Interviewer: The target is a STAS domain-containing protein from Actinophytocola sp.

Its sequence, possibly one domain of the protein, is: MNNPVRTEDPSDPTPGVEAMATAPPIEFEIDEPAADAVVIRPIGDLDLLTAALLREALLPHVERSGHRVVLDLTGIGFLGSAGLSELVAANEAAAANGSTLLLVASTRAVLRPIEITGLSPLFRMFESTDAALADV

The starting minibinder is: SSEEEKERREIIELNIEVYDLVQIALAITDKPIVSEPIKRFERKEKLTKAELEEIKKELEEILAQ

Predicted structure:
Amino acid sequence: MNNPVRTEDPSDPTPGVEAMATAPPIEFEIDEPAADAVVIRPIGDLDLLTAALLREALLPHVERSGHRVVLDLTGIGFLGSAGLSELVAANEAAAANGSTLLLVASTRAVLRPIEITGLSPLFRMFESTDAALADV
Amino acid sequence: SSEEEKERREIIELNIEVYDLVQIALAITDKPIVSEPIKRFERKEKLTKAELEEIKKELEEILAQ
Repeated sequence: MNNPVRTEDPSDPTPGVEAMATAPPIEFEIDEPAADAVVIRPIGDLDLLTAALLREALLPHVERSGHRVVLDLTGIGFLGSAGLSELVAANEAAAANGSTLLLVASTRAVLRPIEITGLSPLFRMFESTDAALADV
Repeated sequence: SSEEEKERREIIELNIEVYDLVQIALAITDKPIVSEPIKRFERKEKLTKAELEEIKKELEEILAQ
């Protein structure tokens, strides 16, 4: 680190500055580790601006009977009321379609809102994707 | 669906609504009176519908000032 704007890792390529100009308000990492399982990891904030984007990302998977939909919330920096409402709605949609919503919630930014609203009992919650995938 | 299912949904929605009011109160006002209803919301793991409605009313009244 040899200048005032230095990074913690000098071997990093140029910071993603050029990519930020076109970045969506929330990003999704999606993996299909098994034929009947998907892992969806949103990166950003879950609020009024992004809750519909989360719903759109979840819907095609939640609608598949017999599927396990692992929603990995470890990349979420803020979970607002609109995000909480979407989690409830997604859980209900999974139950209605015969799929299962599994939440990975291990950070304070996610656990605290779920706990203080009393919503924890609604969800199957895990500390990691490995734990969520092993539960079945 | 059932009357019990409707009541459960109302309580869920009310919890989320109170959480929204708490976040608004924390962002907009430093009034010390707002801390008491916030503490009540944050201390109980399960609040009754009546308790949630009371907290909501207190926060709305404070925020309207």

Designer: All the structures and changes in binding we discuss are computational predictions, with no measurement to confirm them.

Interviewer: The first step is Y19S. Should I worry that it might wreck binding?

Designer: Yes, binding is predicted to worsen sharply. Y19, on the binder's first helix, lies against the target's G80, S81, L84, P113, I116 and T117 and hydrogen-bonds to the backbone of L79. With serine, the model finds no reliable pose, probably because so small a side chain leaves that pocket empty. The starting design remains the parent.

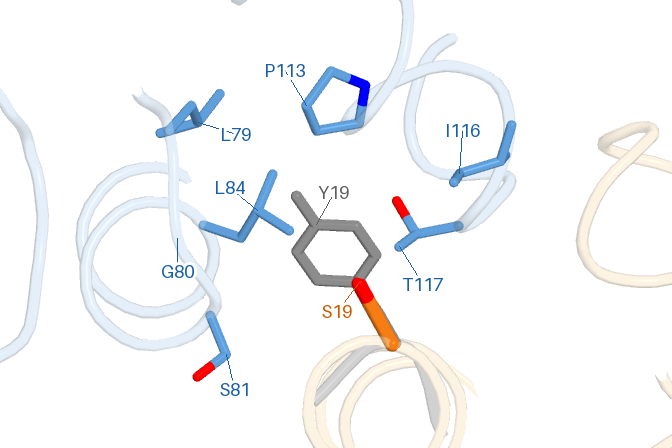
Y19S laid onto the parent's pose near the target's L79, L84 and P113, with the old side chain gray, the new one orange and target residues blue. These views use one predicted model apiece and draw its polar contacts as dashes; only those that persist from model to model count as bonds in the text.

Interviewer: Does R9K make the binder stick better?

Designer: No, predicted binding is worse. R9, also on the first helix, forms a salt bridge with the target's E92, which lysine only grazes. The charge is the same, so arginine's reach and broader hydrogen-bonding tip may be what counts. We keep arginine.

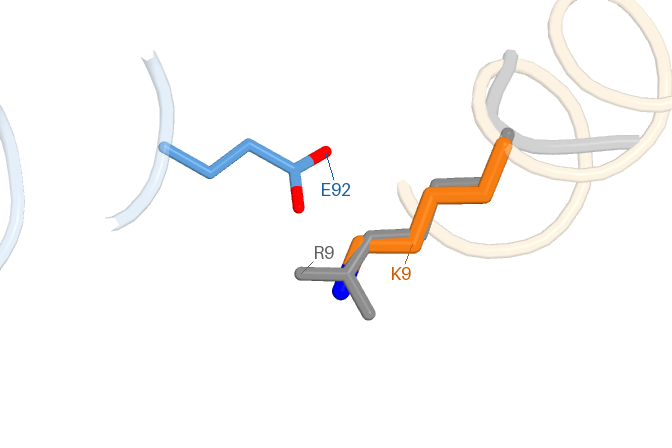
R9K beside the target's E92.

Interviewer: Should R9K+I12F+I16T be considered a gain-of-binding variant?

Designer: No, it is predicted to lose a great deal. In the parent, I12 rests on the target's V88, L119 and L122, and I16 on S81, L84, S85 and L119. The variant cannot be placed with confidence. A bulky ring and a smaller, polar threonine may both fit this largely hydrophobic patch poorly, adding to the cost of R9K, but I can't separate their effects.

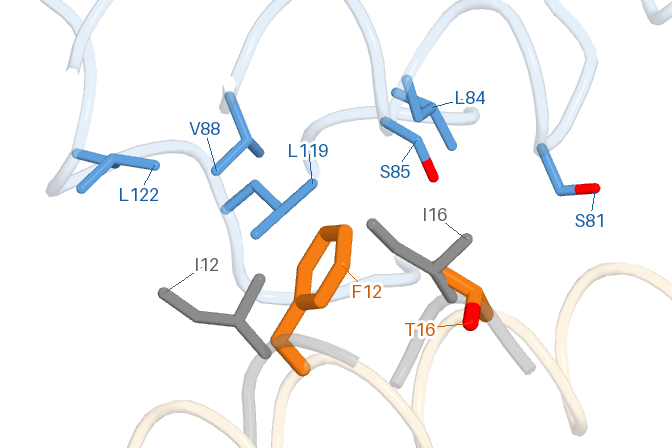
I12F and I16T with the target's L84, V88, L119 and L122.

Interviewer: Does I28K undermine what the parent already does well?

Designer: No, it is predicted to build on it. Neither isoleucine nor lysine at this first-helix position touches the target consistently, so contacts don't explain the gain. Lysine may simply suit a solvent-facing spot better. The I28K design becomes the parent.

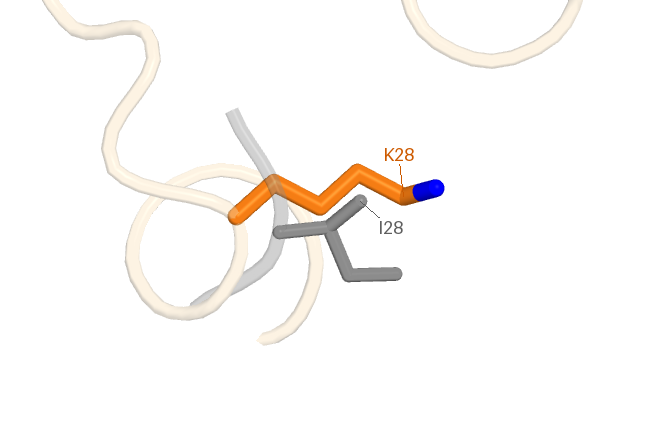
I28K, with no target residue close enough to be drawn.

Interviewer: Could F41Q damage binding?

Designer: Yes, badly, according to the prediction. F41, on the binder's second helix, packs against the target's I116. With glutamine, the binding pose becomes uncertain. A polar amide is probably a poor substitute for a ring covering a hydrophobic side chain.

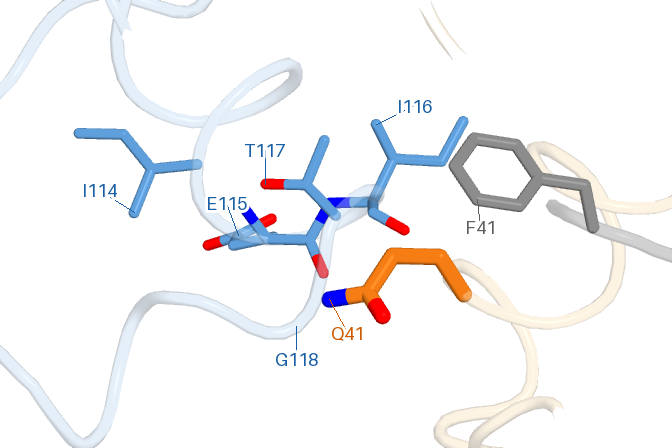
F41Q laid onto the parent's pose near the target's I116 and T117.

Interviewer: Does F41R, at the same position, give a tighter hold?

Designer: No, the predicted hold is far weaker, again without a dependable pose. Arginine is long, but it brings a charge where phenylalanine offers I116 a flat, nonpolar face. Both replacements suggest that this site needs hydrophobic packing, so F41 stays.

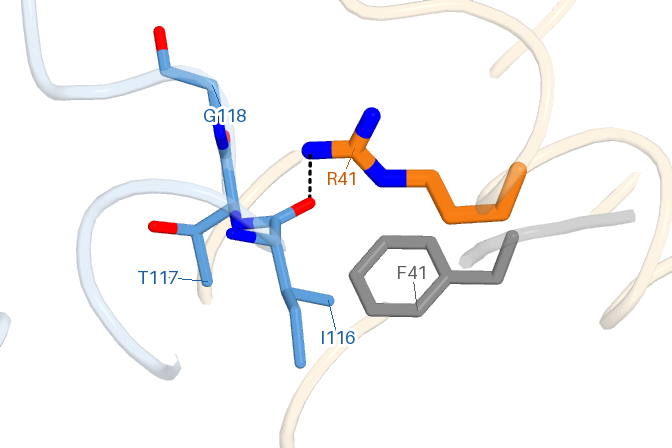
F41R near the target's I116, T117 and G118.

Interviewer: Would you count N15L as a gain in binding?

Designer: No, as a large predicted loss. N15, on the first helix, sits against the target's T117. Leucine only brushes T117 and L119, and although the binder's I16 picks up contact with S85, that doesn't compensate. Asparagine's compact, polar shape may fit beside the threonine better. Adding hydrophobicity isn't enough here.

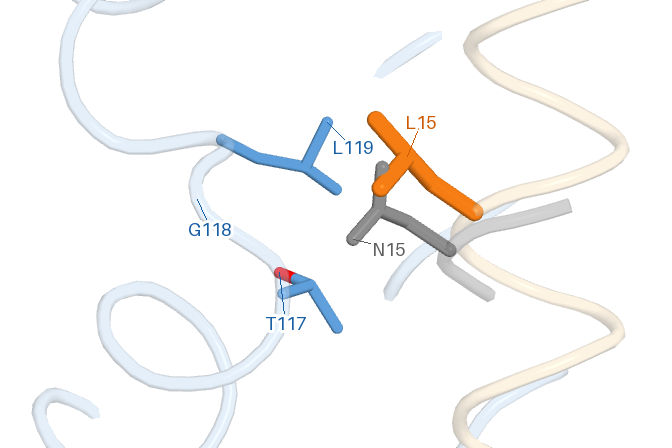
N15L beside the target's T117, G118 and L119.

Interviewer: Does I12W+N15I+Y19F erode the parent's strengths?

Designer: Yes, predicted binding drops steeply, and no convincing complex emerges. Tryptophan may crowd I12's place on the target's V88, L119 and L122. Isoleucine replaces the asparagine against T117, and phenylalanine lacks the hydroxyl for bonding to L79. With these changes arriving together, I can't blame any single one.

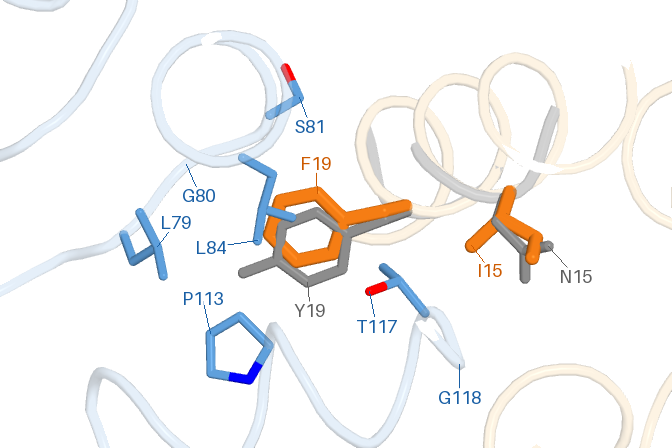
Y19F and N15I laid onto the parent's pose near the target's L79, L84, P113 and T117.

Interviewer: Is R8A+Y19K+E42W a threat to binding?

Designer: Yes, the modelled binding is far worse, with no trustworthy pose. The binder's R8 only skims the target's L122, but Y19 fills the pocket, and E42, on the second helix, forms a salt bridge with R112 and touches I116. Putting a charge in the pocket and removing that bridge are both plausible causes.

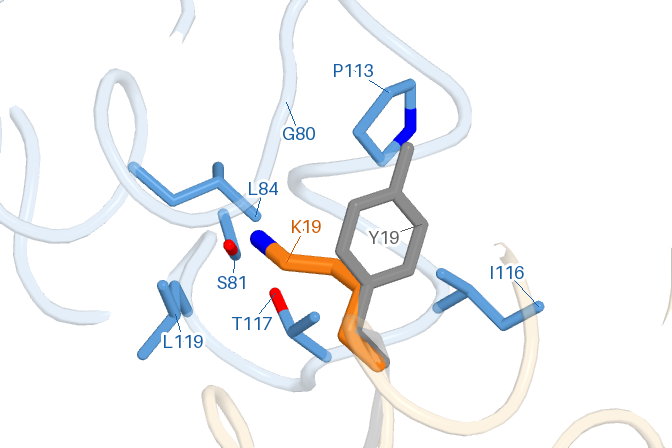
Y19K laid onto the parent's pose near the target's L84, P113, I116 and T117.

Interviewer: Does E13K+Y19F+V22T help the binder stick?

Designer: Yes, it improves predicted binding. F19 keeps the ring against the target's G80, S81, L84, P113 and T117, while giving up the hydrogen bond to L79 and, in this model, the contact with I116. Positions 13 and 22, on the same helix, have no lasting target contact before or after. I can't say which edit earns the gain, but the hydroxyl appears dispensable. All three carry forward into the new parent.

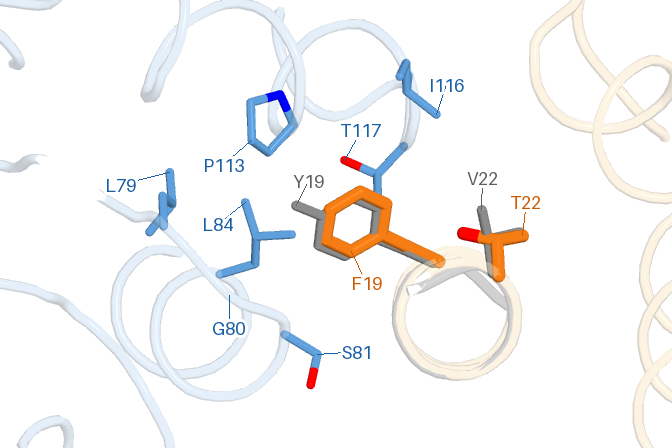
Y19F and V22T with the target's L79, G80, S81, L84 and P113.

Interviewer: Is I12Y+I16T+F19H a gain-of-binding variant?

Designer: No, it shows a heavy predicted loss, and its position on the target is unresolved. All three edits add polar groups along the face that meets the target's L84, V88, P113, L119 and L122. Burying such groups without partners is costly, which may explain the combined result.

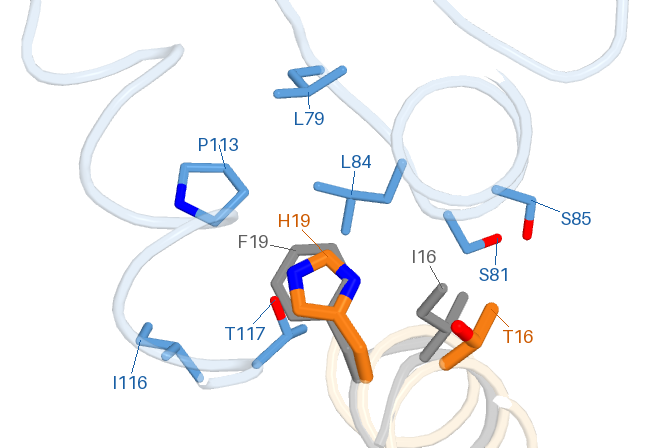
F19H and I16T laid onto the parent's pose near the target's S81, L84, P113 and T117.

Interviewer: Does K44G compromise what the parent has?

Designer: No, the prediction is an improvement. K44, in a binder loop, has no stable target contact, while glycine lightly touches E115 and I116. The binder's E42 gains a hydrogen bond from its backbone to R112, though it loses its packing on I116, and F41 loses a contact with T117. Glycine's flexibility may let the loop settle differently. This design is now the parent.

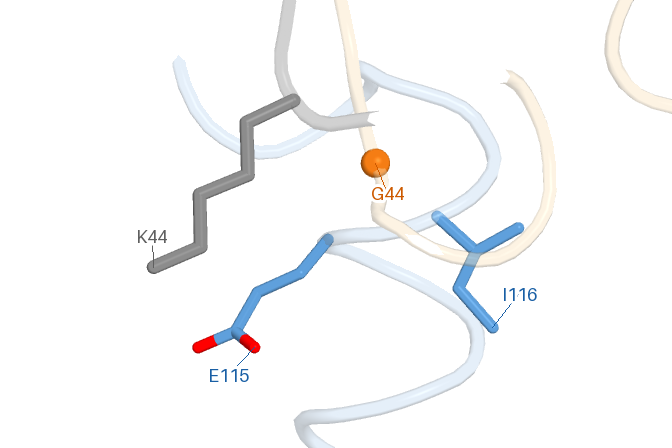
K44G near the target's E115 and I116.

Interviewer: Should I be concerned about I16G?

Designer: Yes, predicted binding falls a long way. The parent's I16 nestles against the target's S81, L84 and L119, and with glycine the model can't settle on a pose. Removing the side chain probably leaves a cavity, and glycine also tends to destabilize a helix.

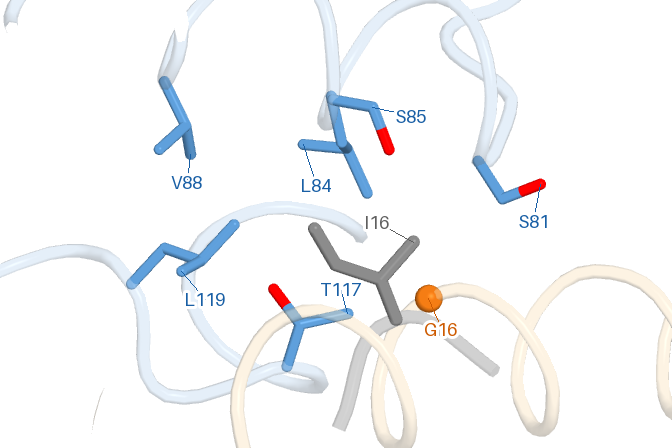
I16G with the target's S81, L84, S85 and L119.

Interviewer: Does N15S+D20W+E42F strengthen the interaction?

Designer: No, it is expected to be much weaker, and the pose is unreliable. In the parent, N15 meets the target's T117, D20 on the first helix hydrogen-bonds to S81, and E42's backbone bonds to R112. Serine shortens the first residue, and large rings replace both acids. Losing that polar fit may matter, though the individual costs are unknown.

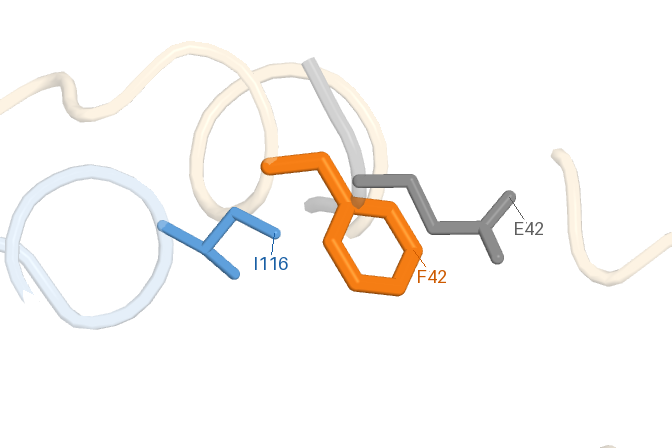
E42F near the target's I116.

Interviewer: Does R9G+I12V+E42A qualify as a gain?

Designer: No, the computed loss is large, with no clear docking arrangement. In this parent, R9 only grazes the target's E92, so a lost salt bridge there is an unlikely explanation. Valine may underfill I12's site on V88, L119 and L122, glycine may loosen the helix, and alanine removes a negative charge near R112.

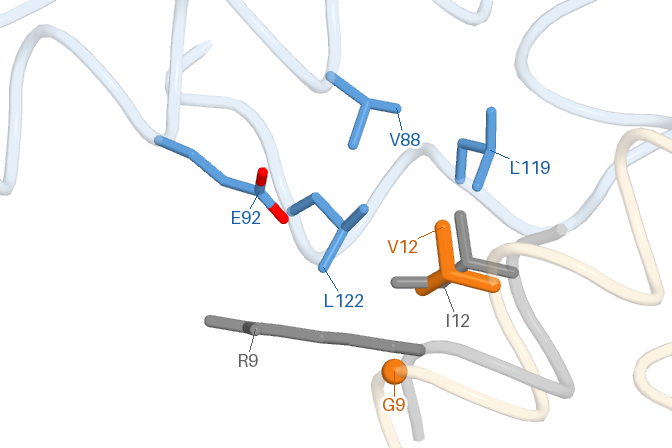
I12V and R9G with the target's V88, E92, L119 and L122.

Interviewer: Does R9L+I12V+Q23W undercut the parent?

Designer: Yes, severely in the prediction, and the complex is again poorly defined. Leucine removes the positive charge near the target's E92, and tryptophan adds bulk where the binder's Q23 makes no regular contact. Like the previous variant, this one shortens I12 and replaces R9, so both changes are suspects, though neither is isolated.

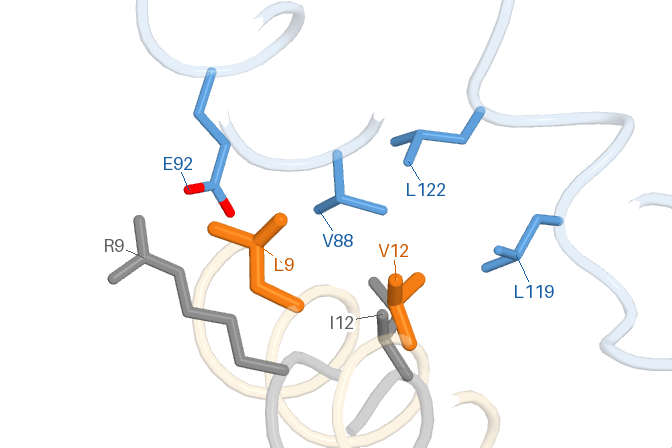
I12V and R9L with the target's V88, E92, L119 and L122.

Interviewer: Might I12F on its own hurt binding?

Designer: Yes, binding is predicted to be far poorer. Phenylalanine still contacts the target's L119 and L122 but loses V88, and the binder's E42 loses its backbone bond to R112. The ring seems to fit less well than branched isoleucine, perhaps shifting the binder enough to disturb the other side of the interface.

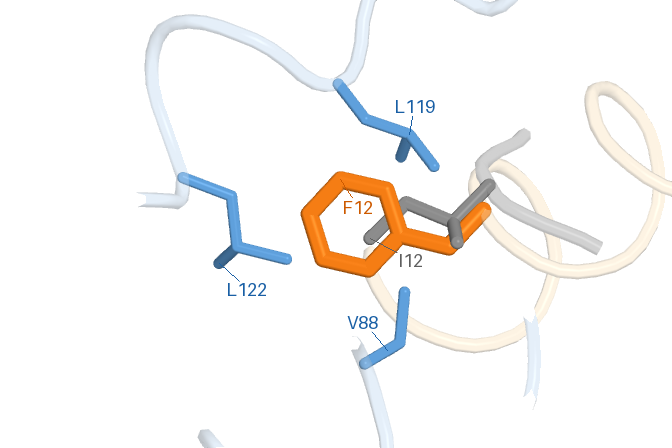
I12F with the target's V88, L119 and L122.

Interviewer: Does F19L+E42Y+G44P improve the grip?

Designer: No, the predicted grip is much worse, and no pose stands out. Leucine removes the ring from the pocket around the target's L84 and P113. Tyrosine replaces the acid near R112, and proline restricts the loop where glycine is favorable. Any of them could contribute, and the parent stays.

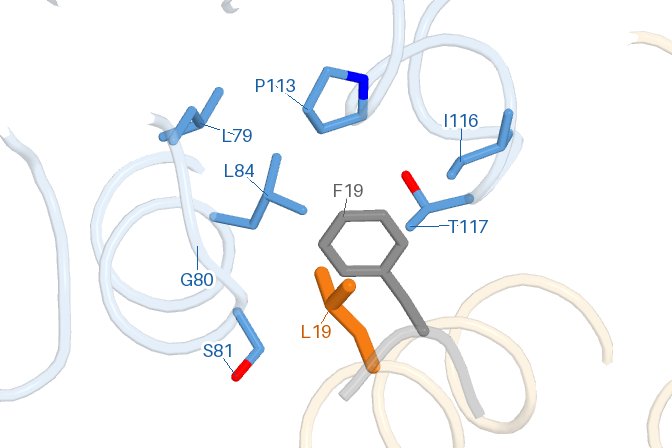
F19L with the target's G80, S81, L84, P113, I116 and T117.

Interviewer: Which design comes out best overall?

Designer: The one carrying E13K+Y19F+V22T+I28K+K44G. It is predicted to bind far better than the start, with a confidently modelled interface.

Its sequence is: SSEEEKERREIIKLNIEVFDLTQIALAKTDKPIVSEPIKRFERGEKLTKAELEEIKKELEEILAQ

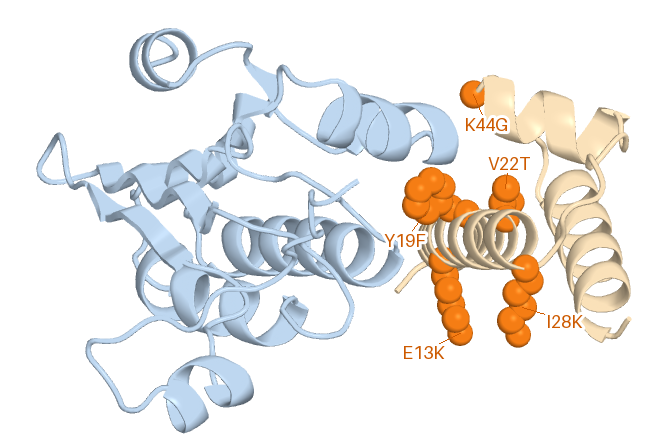
The whole final complex, with the target pale blue, the binder pale orange and side chains that differ from the start as orange spheres.

Interviewer: So what does this target want from a binder?

Designer: The predictions favor a closely fitted hydrophobic stripe on the binder's first helix. That means isoleucine at 12 against the target's V88, L119 and L122, isoleucine at 16 against S81, L84 and L119, and phenylalanine or tyrosine at 19 in the pocket lined by G80, S81, L84, P113, I116 and T117. On the second helix, they favor F41 covering I116.

Around that core, they favor asparagine at 15 beside the target's T117 and flexible glycine at 44. The best design also retains D20 bonded to S81 and E42's backbone bonded to R112, though neither residue is changed alone. Arginine is preferred to lysine at 9, even if its salt bridge doesn't persist, and lysine to isoleucine at 28, away from the target.

They argue against stripping the side chain at 16 or the ring at 19, putting polar or charged residues at 41, and adding a ring at 12 or leucine at 15. The predicted gains all come with the core isoleucines and aromatic rings in place.